A nanobody against UPF0102 protein AVO35_11590

The nanobody covered a surface made of one face of a helix, a neighbouring strand and nearby loops, where hydrophobic side chains lay among several arginines. The target was UPF0102 protein AVO35_11590 from the FCB group, possibly a single domain of it. All structures and binding effects described here were inferred by computation, not observed.

Target sequence: MSDLSAEAESFVCGWLEERGWSVLCRNFRTRRAEIDLIAAREDITAFVEVKFAGDGSRTIALEKIDSVKQSRIVRGALAYLSANPASGQVRFDVAVVRGSSGDMRMGEYIEDAFRPGID

Starting nanobody sequence: EVKLVESGGGLVQPGGSLRLSCAASGSTFIFFLRGWYRQTPGKQRDLVADIFTGGDIDYGDSVKGRFTISRDNTKNTVYLQMNSLKPEDTAVYYCYGLDTLFRLYWGQGTQVTVSS

Computed backbone of the complex, before any changes:
Amino acid sequence: MSDLSAEAESFVCGWLEERGWSVLCRNFRTRRAEIDLIAAREDITAFVEVKFAGDGSRTIALEKIDSVKQSRIVRGALAYLSANPASGQVRFDVAVVRGSSGDMRMGEYIEDAFRPGID
Amino acid sequence: EVKLVESGGGLVQPGGSLRLSCAASGSTFIFFLRGWYRQTPGKQRDLVADIFTGGDIDYGDSVKGRFTISRDNTKNTVYLQMNSLKPEDTAVYYCYGLDTLFRLYWGQGTQVTVSS
Repeated sequence: MSDLSAEAESFVCGWLEERGWSVLCRNFRTRRAEIDLIAAREDITAFVEVKFAGDGSRTIALEKIDSVKQSRIVRGALAYLSANPASGQVRFDVAVVRGSSGDMRMGEYIEDAFRPGID
Repeated sequence: EVKLVESGGGLVQPGGSLRLSCAASGSTFIFFLRGWYRQTPGKQRDLVADIFTGGDIDYGDSVKGRFTISRDNTKNTVYLQMNSLKPEDTAVYYCYGLDTLFRLYWGQGTQVTVSS
């Protein structure tokens, strides 16, 4: 994991915590799956993909997660939930972090960025 | 209320075969992802196989080539054909499903024991 990726994830953790989320897990990895952040607030468990876009094109923020990445995220979420059952809704979010090292900001936070299984 | 009901577990000799079934009851509905995990004593649950509505299938590395997942949507049932069984396949097998509202369902588990 690059230093920028780790810094972006730490930034998103703080951003979520300021808004009442509890960050349950970072960098949840299995052989077939990876989840950047797992957070909970009220009855929602969010599986968050973190993208560091810097101050580049706005179109990067709008780019959808492809079906292969979606499958890996869903399977990662399932692996986590098999050991840590959730009591409420599960959601897949995307956090787009902008700026530079030492000076990061939330560009876009996309709630419910995809719903897997519809193709 | 939707429930997942597993069947087909049991005792089998090494090299033998078993077929597990997982039927969804209490509803006609469609899960977008169905599959199987297994748990051996003292270990976490491991992926065995799963299948998306669109047909994408994944297998755990230790079962690939020996196990086959399939489904019958008219019976709302998934199957796991387990061939060339080894003692290492001994576990409780849990089926699961994610419905279109992304609700996760687990079956109660069925024991598979592979021993002489």

Numbering runs sequentially along each chain, not by an antibody scheme. Each step changed the nanobody and was compared with the parent sequence, the best design up to that point.

Step 1. Changing Asp58 to Lys and Phe102 to Ile brought a large predicted loss. In CDR2, Asp58 had formed a salt bridge with target Arg32 and touched target Arg75, so lysine probably faced charge repulsion. In CDR3, Phe102 had rested against target Val90, Phe92 and Pro116. The variant could not be placed reliably, and the starting design remained the parent.

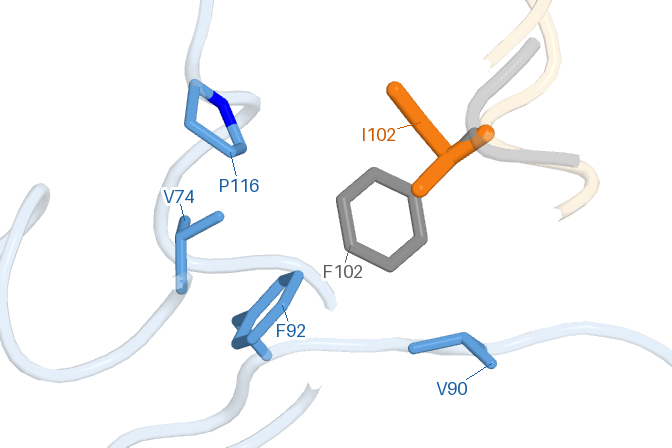
Phe102 to Ile is overlaid on the earlier pose near target Val74, Val90, Phe92 and Pro116, with the old side chain gray, the new one orange and target residues blue. Throughout, dashed lines are the polar contacts of just the one model drawn; the description keeps to bonds found in a majority of the models.

Step 2. Asp56 to Tyr with Leu98 to Tyr ranked far lower in the prediction. The first change removed a CDR2 salt bridge to target Arg75, and the second put a bulky ring where a CDR3 leucine had only grazed target Val74. No dependable binding geometry emerged, so lost charge and crowding were only possible explanations.

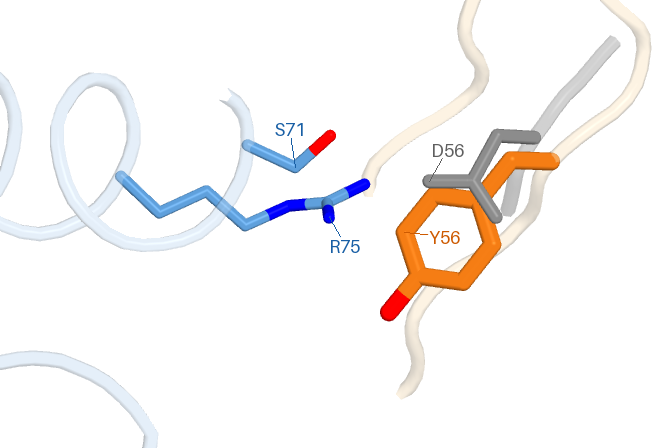
Asp56 to Tyr is overlaid on the earlier pose beside target Ser71 and Arg75.

Step 3. Two CDR1 changes, Phe32 to Asn and Leu33 to Ala, were predicted to weaken binding. Phe32 had covered target Pro116 and Gly117; asparagine kept the Gly117 contact and hydrogen-bonded to the Pro116 backbone. Alanine lost the leucine's light touch on target Val74 and Leu78. Binder Thr100 gained contact with target Ile118, but the lost hydrophobic surface may have mattered more.

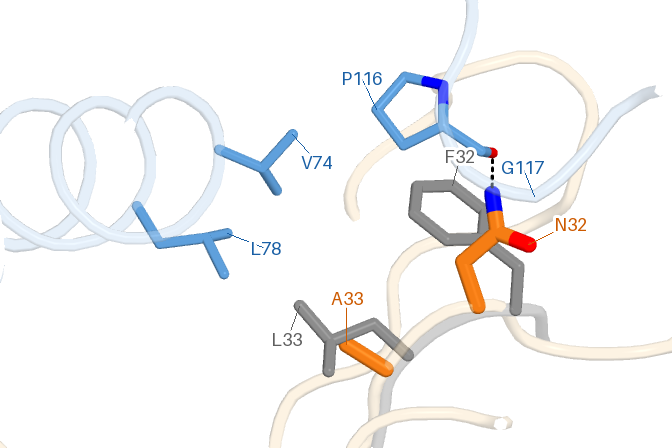
Phe32 to Asn and Leu33 to Ala are shown with target Val74, Leu78, Pro116 and Gly117.

Step 4. With Phe32 to Met and Asp50 to Arg, the design came out behind in the prediction. Asp50 in CDR2 had formed a salt bridge with target Arg75, and its replacement plausibly set two positive charges against each other. The modelled placement was too uncertain to show whether methionine replaced the ring's contacts with target Pro116 and Gly117.

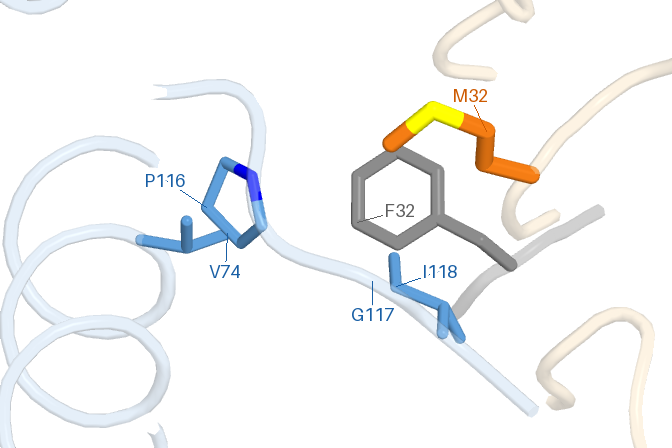
Phe32 to Met is shown near target Val74, Pro116, Gly117 and Ile118.

Step 5. Phe32 to Lys and Phe102 to Met were together predicted to strengthen binding. Lys32 still touched target Pro116. Met102 lay against target Phe92, Arg115 and Pro116, and its backbone hydrogen-bonded to that of target Val90. Binder Thr100 and Leu101 added backbone hydrogen bonds to target Arg115 and Gln89, respectively, and binder Phe52 reached target Pro116. Flexible methionine may have let CDR3 settle against the strand, although neither change was tested alone. This design became the parent sequence.

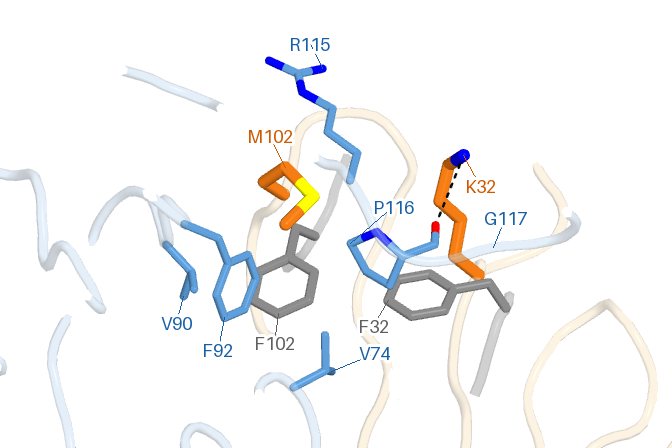
Phe102 to Met and Phe32 to Lys are shown among target Val90, Phe92, Arg115, Pro116 and Gly117.

Step 6. Asp50 to Ser with Leu101 to Gln left predicted binding about level. Serine made no lasting contact, and the salt bridges from binder positions 50 and 56 to target Arg75 both disappeared. Gln101 kept the hydrogen bond to target Gln89, which used the binder's backbone. New contacts may have compensated: binder Arg103 paired with target Asp43, and binder Leu98 met target Val90. The parent was retained.

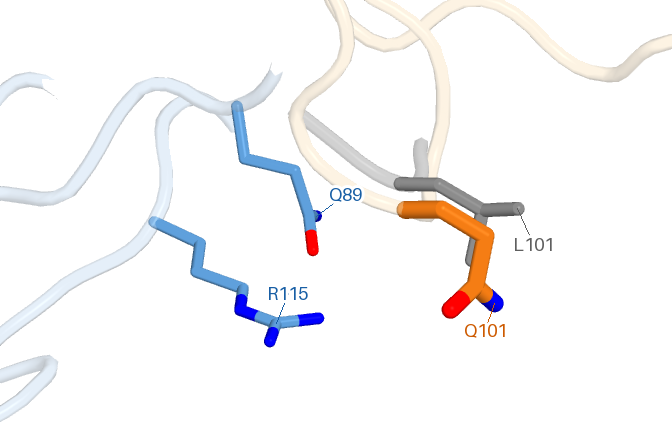
Leu101 to Gln is shown with target Gln89 and Arg115.

Step 7. The CDR3 changes Tyr96 to Ile and Leu98 to Val gave a predicted loss. Ile96 touched target Leu78 as tyrosine had, while the shorter Val98 met Leu78 instead of target Pro116. Binder Tyr37 lost its hydrogen bond to the backbone of target Ala79, and binder Asp61 its salt bridge to target Arg32. Smaller, branched side chains perhaps supported the wider interface less well.

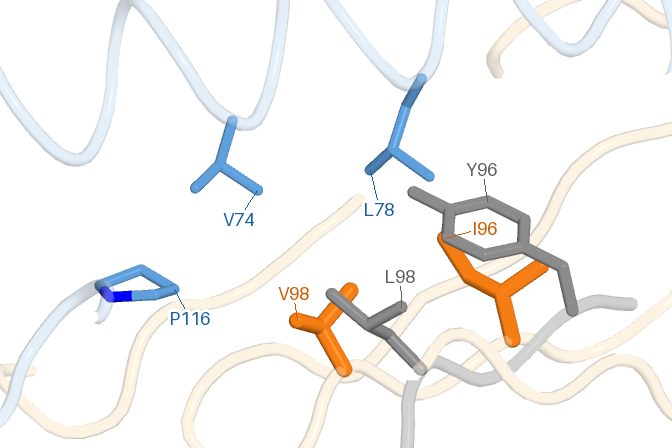
Leu98 to Val and Tyr96 to Ile are shown near target Val74, Leu78 and Pro116.

Step 8. A variant carrying Leu101 to Phe and Leu104 to Lys was predicted to bind worse. Leu104 in CDR3 had touched target Leu78 and Leu81, a greasy patch probably ill suited to a charge, and lysine kept only Leu78. Phe101 merely brushed target Val90 and lacked the bond to target Gln89. The nanobody shifted, bringing its Lys32 to target Arg115 but separating its Tyr37 from target Ala79 and Ser82.

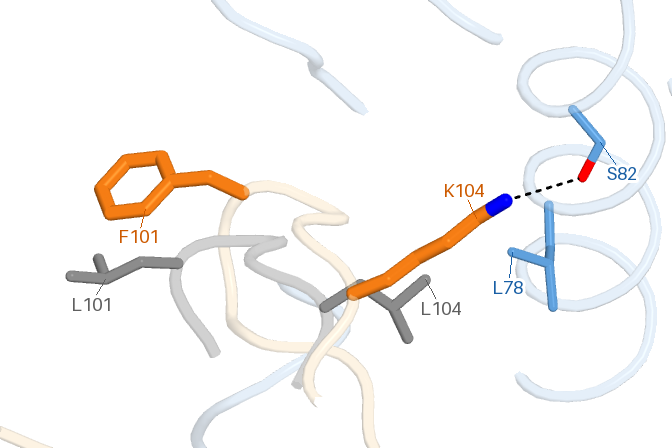
Leu104 to Lys and Leu101 to Phe are shown with target Leu78 and Ser82, the old binder overlaid on the new pose.

Step 9. Lys32 to Thr and Phe52 to Gly came out far behind in the prediction. Threonine preserved the contact with target Pro116. The CDR2 ring of Phe52, however, had spanned target Ser71, Val74, Arg75 and Pro116, and glycine scarcely reached Arg75. The vacated space was a likely cost, and the CDR3 backbone bonds to target Arg115 and Gln89 vanished too.

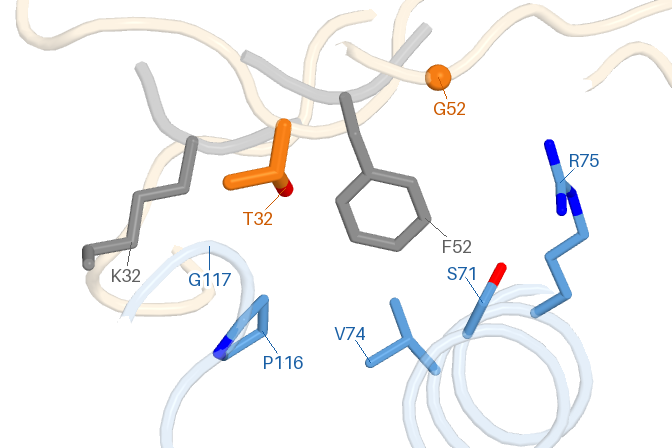
Phe52 to Gly and Lys32 to Thr are shown with target Ser71, Val74, Arg75, Pro116 and Gly117.

Step 10. The prediction ranked Asp56 to Tyr with Thr100 to Lys lower. Tyrosine exchanged a salt bridge and backbone hydrogen bond to target Arg75 for glancing contact with target Val68 and Ser71. Lys100 lost the backbone bond to target Arg115, perhaps because like charges kept apart. Binder Asp58 also lost its salt bridge to target Arg32.

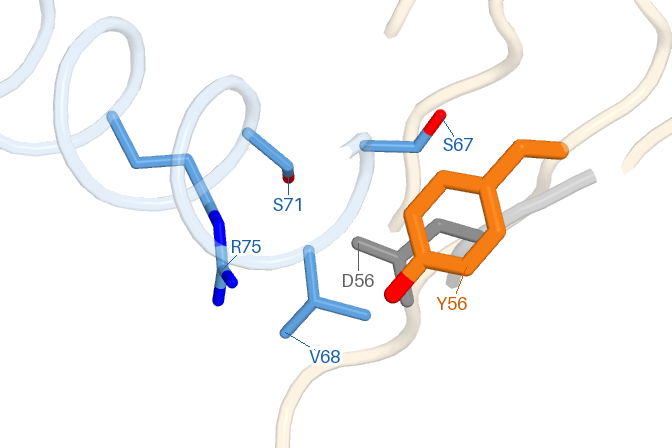
Asp56 to Tyr is shown near target Ser67, Val68, Ser71 and Arg75.

Step 11. Leu33 to Ile together with Tyr96 to Phe produced a large predicted gain. Both positions kept their contact with target Leu78, and Ile33 also reached target Pro116. Phenylalanine retained the ring without its hydroxyl, which may have suited these hydrophobic surroundings. The modest contact differences did not fully explain the size of the gain. Both changes entered the parent sequence.

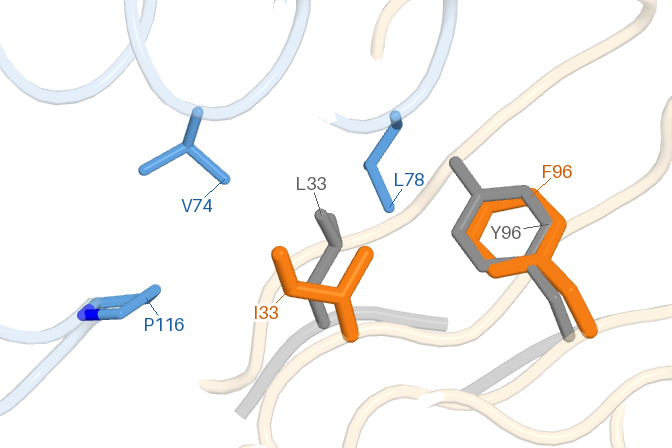
Leu33 to Ile and Tyr96 to Phe are shown with target Val74, Leu78 and Pro116.

Step 12. Asp50 to Pro and Phe52 to His were predicted to weaken binding. Proline gave up the salt bridge to target Arg75 and only skimmed that residue and target Leu78. The smaller, more polar histidine held none of the phenylalanine's contacts with target Ser71, Val74 and Arg75. Binder Asp56 lost its salt bridge too, suggesting that CDR2 had loosened from the helix.

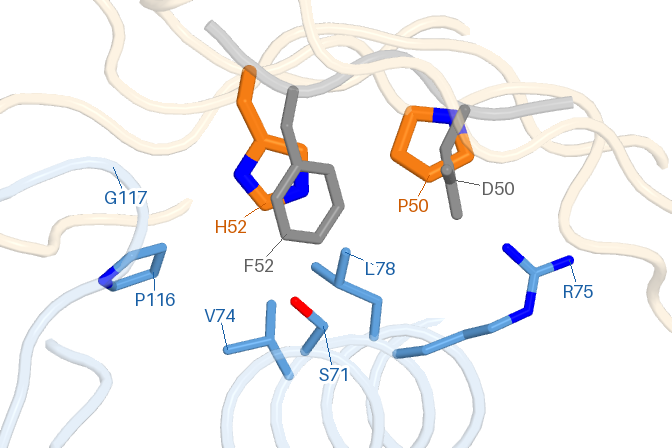
Phe52 to His and Asp50 to Pro are shown near target Ser71, Val74, Arg75 and Leu78.

Step 13. Combining Phe52 to Gly with Met102 to His ranked far lower in the prediction. This removed the ring on the target helix and put a polar group where methionine had nestled among target Val90, Phe92, Arg115 and Pro116. Two hydrophobic anchors were probably compromised at once, but no trustworthy pose was available to confirm it.

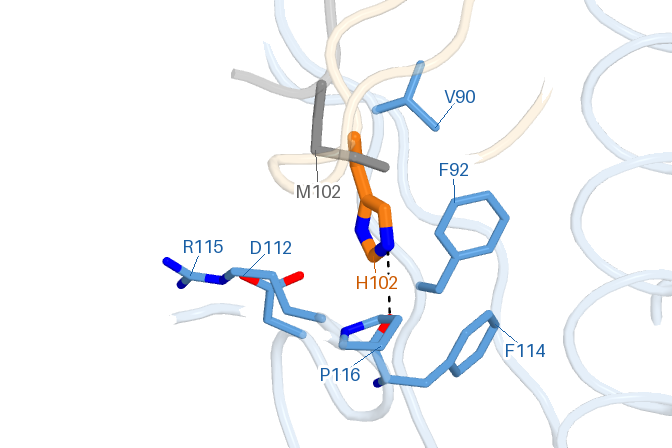
Met102 to His is shown with target Val90, Phe92, Phe114, Arg115 and Pro116.

Step 14. After Ile33 to Met and Asp56 to Trp, the design was predicted to bind much worse. Met33 kept target Leu78 but traded target Pro116 for Val74. Trp56 lay against target Val68 and Ser71 without the salt bridge to target Arg75, and binder Asp58 and Asp61 lost contacts with target Arg32. As with tyrosine, an aromatic at position 56 seemed a poor substitute for the charge.

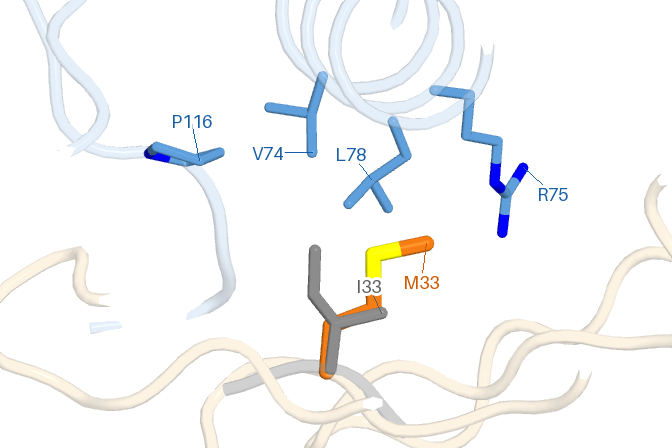
Ile33 to Met is shown among target Val74, Arg75, Leu78 and Pro116.

Step 15. Lys32 to Phe with Met102 to Val led to a large predicted loss. In this parent, Lys32 had hydrogen-bonded to the backbone of target Pro116 and Gly117; phenylalanine, whose ring has no donor, simply touched target Val74 and Pro116. Val102 kept target Val90 and Phe92 but lost target Arg115, Pro116 and the backbone bond to Val90. Like isoleucine, it may have lacked the reach this site needed.

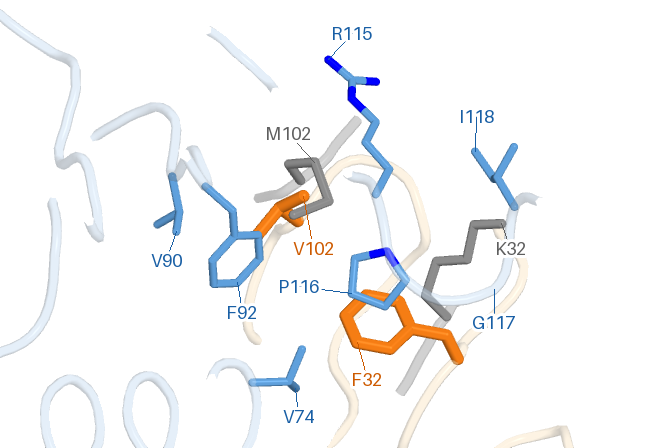
Met102 to Val and Lys32 to Phe are shown with target Val74, Val90, Phe92, Arg115, Pro116 and Gly117.

Step 16. Lys32 to Met and Leu104 to Trp came out behind in the prediction. Methionine still touched target Pro116 and Ile118 but lost the lysine's hydrogen bonds, suggesting that the amino group mattered. Trp104 kept target Leu78 and Leu81 and added a backbone bond to target Gly88, while binder Tyr37 lost its bond to target Ala79.

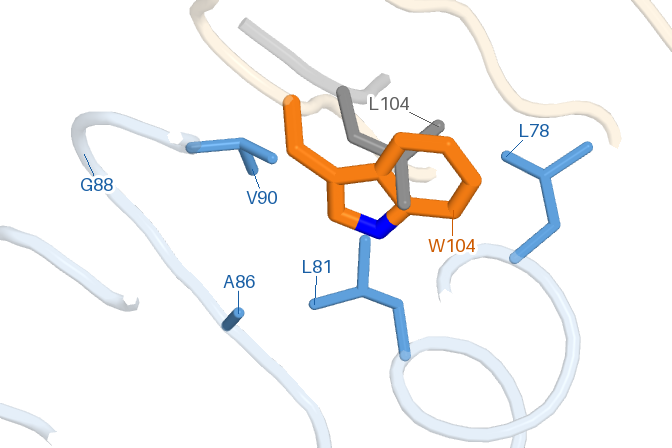
Leu104 to Trp is shown near target Leu78, Leu81, Ala86, Gly88 and Val90.

Step 17. Arg34 to Met and Thr53 to Asp ranked higher in the prediction. Neither original residue had held a steady target contact, nor did Met34 in CDR1. Asp53 in CDR2 met target Gly117 and Ile118 and hydrogen-bonded to the Ile118 backbone, as binder Lys32 now did too, although binder Ile33 left target Pro116. A firmer hold on this loop was a plausible cause, but an indirect effect of Met34 could not be excluded. Both changes were carried forward.

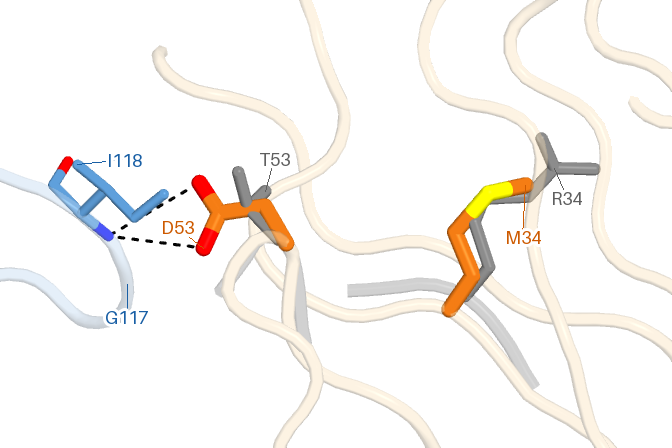
Thr53 to Asp and Arg34 to Met are shown with target Gly117 and Ile118.

Step 18. Leu98 to Val with Thr100 to Ser was predicted to weaken binding greatly. Val98 lost target Val90 and hardly touched target Leu78, while Ser100 lost the backbone bond to target Arg115. The nanobody moved, gaining bonds to target Arg31 but losing contacts with target Pro116, Gly117 and Ile118. These small trims may have unseated CDR3.

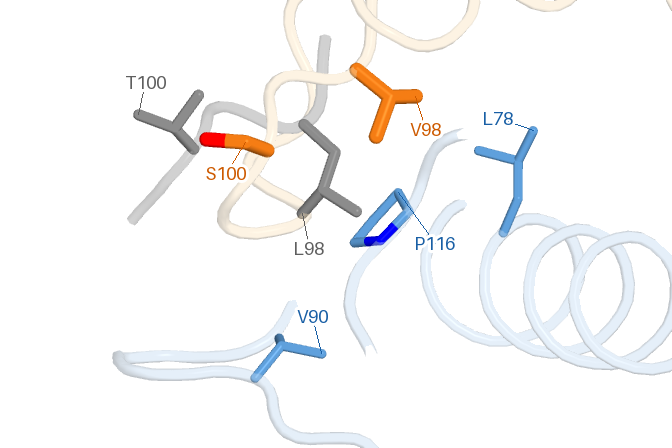
Leu98 to Val and Thr100 to Ser are shown near target Leu78, Val90 and Pro116.

Step 19. Asp50 to Asn and Phe52 to His fell far behind in the prediction. Neutral asparagine lost the salt bridge to target Arg75, and histidine again found no stable contact. Binder Asp58 took over pairing with Arg75 as Asp56 let go. Because a variant with serine at position 50 had held level, losing Phe52 was the likelier cause, though it was not isolated.

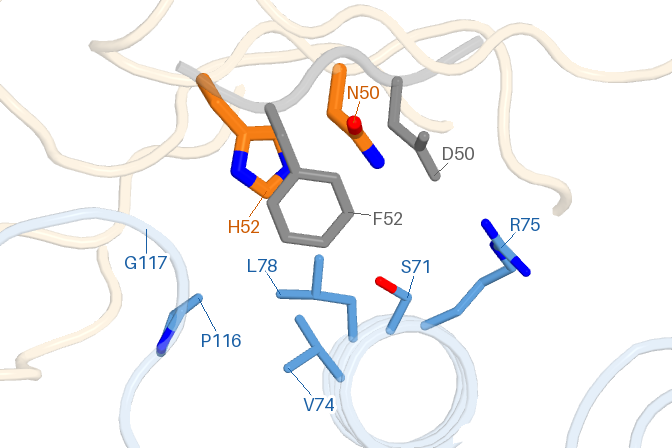
Phe52 to His and Asp50 to Asn are shown with target Ser71, Val74, Arg75, Leu78 and Pro116.

The best design came from step 17. It ranked far higher than the start in predicted binding, with a confidently modelled interface, and carried Phe32 to Lys, Leu33 to Ile, Arg34 to Met, Thr53 to Asp, Tyr96 to Phe and Phe102 to Met.

Final nanobody sequence: EVKLVESGGGLVQPGGSLRLSCAASGSTFIFKIMGWYRQTPGKQRDLVADIFDGGDIDYGDSVKGRFTISRDNTKNTVYLQMNSLKPEDTAVYYCFGLDTLMRLYWGQGTQVTVSS

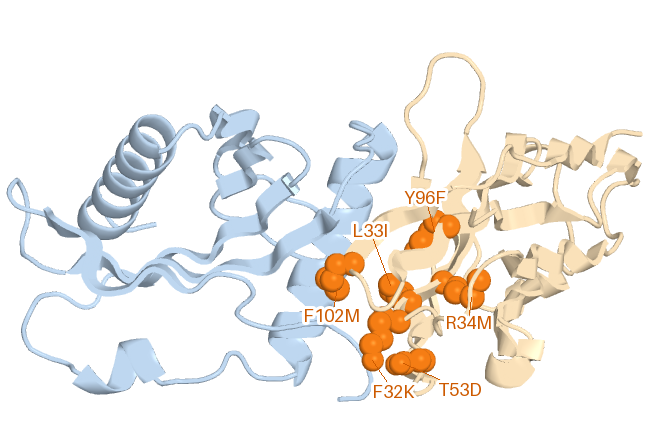
The whole final complex is shown with the target pale blue, the binder pale orange and the side chains that differ from the start as orange spheres.

Although changes were always paired, the predictions favored a consistent pattern. Hydrophobic binder residues covered the target helix: Phe52 over Ser71, Val74 and Arg75, and Ile33, Phe96 and Leu104 around Leu78. The binder's framework added Tyr37 and Trp106 at target Ser82. At the target strand, long, flexible Met102 was favored beside Val90 and Phe92, supported by binder Leu98 and Thr100.

The target's Arg31, Arg32 and Arg75 called for acidic partners, supplied by binder Asp56, Asp58, Asp61 and the more replaceable Asp50. The target loop from Pro116 to Ile118 suited hydrogen-bonding side chains, binder Lys32 and Asp53. On the binder, the predictions argued against positive charges at 50, 58, 100 or 104, aromatics at 56, glycine or histidine at 52, valine at 98, and branched or polar residues at 102.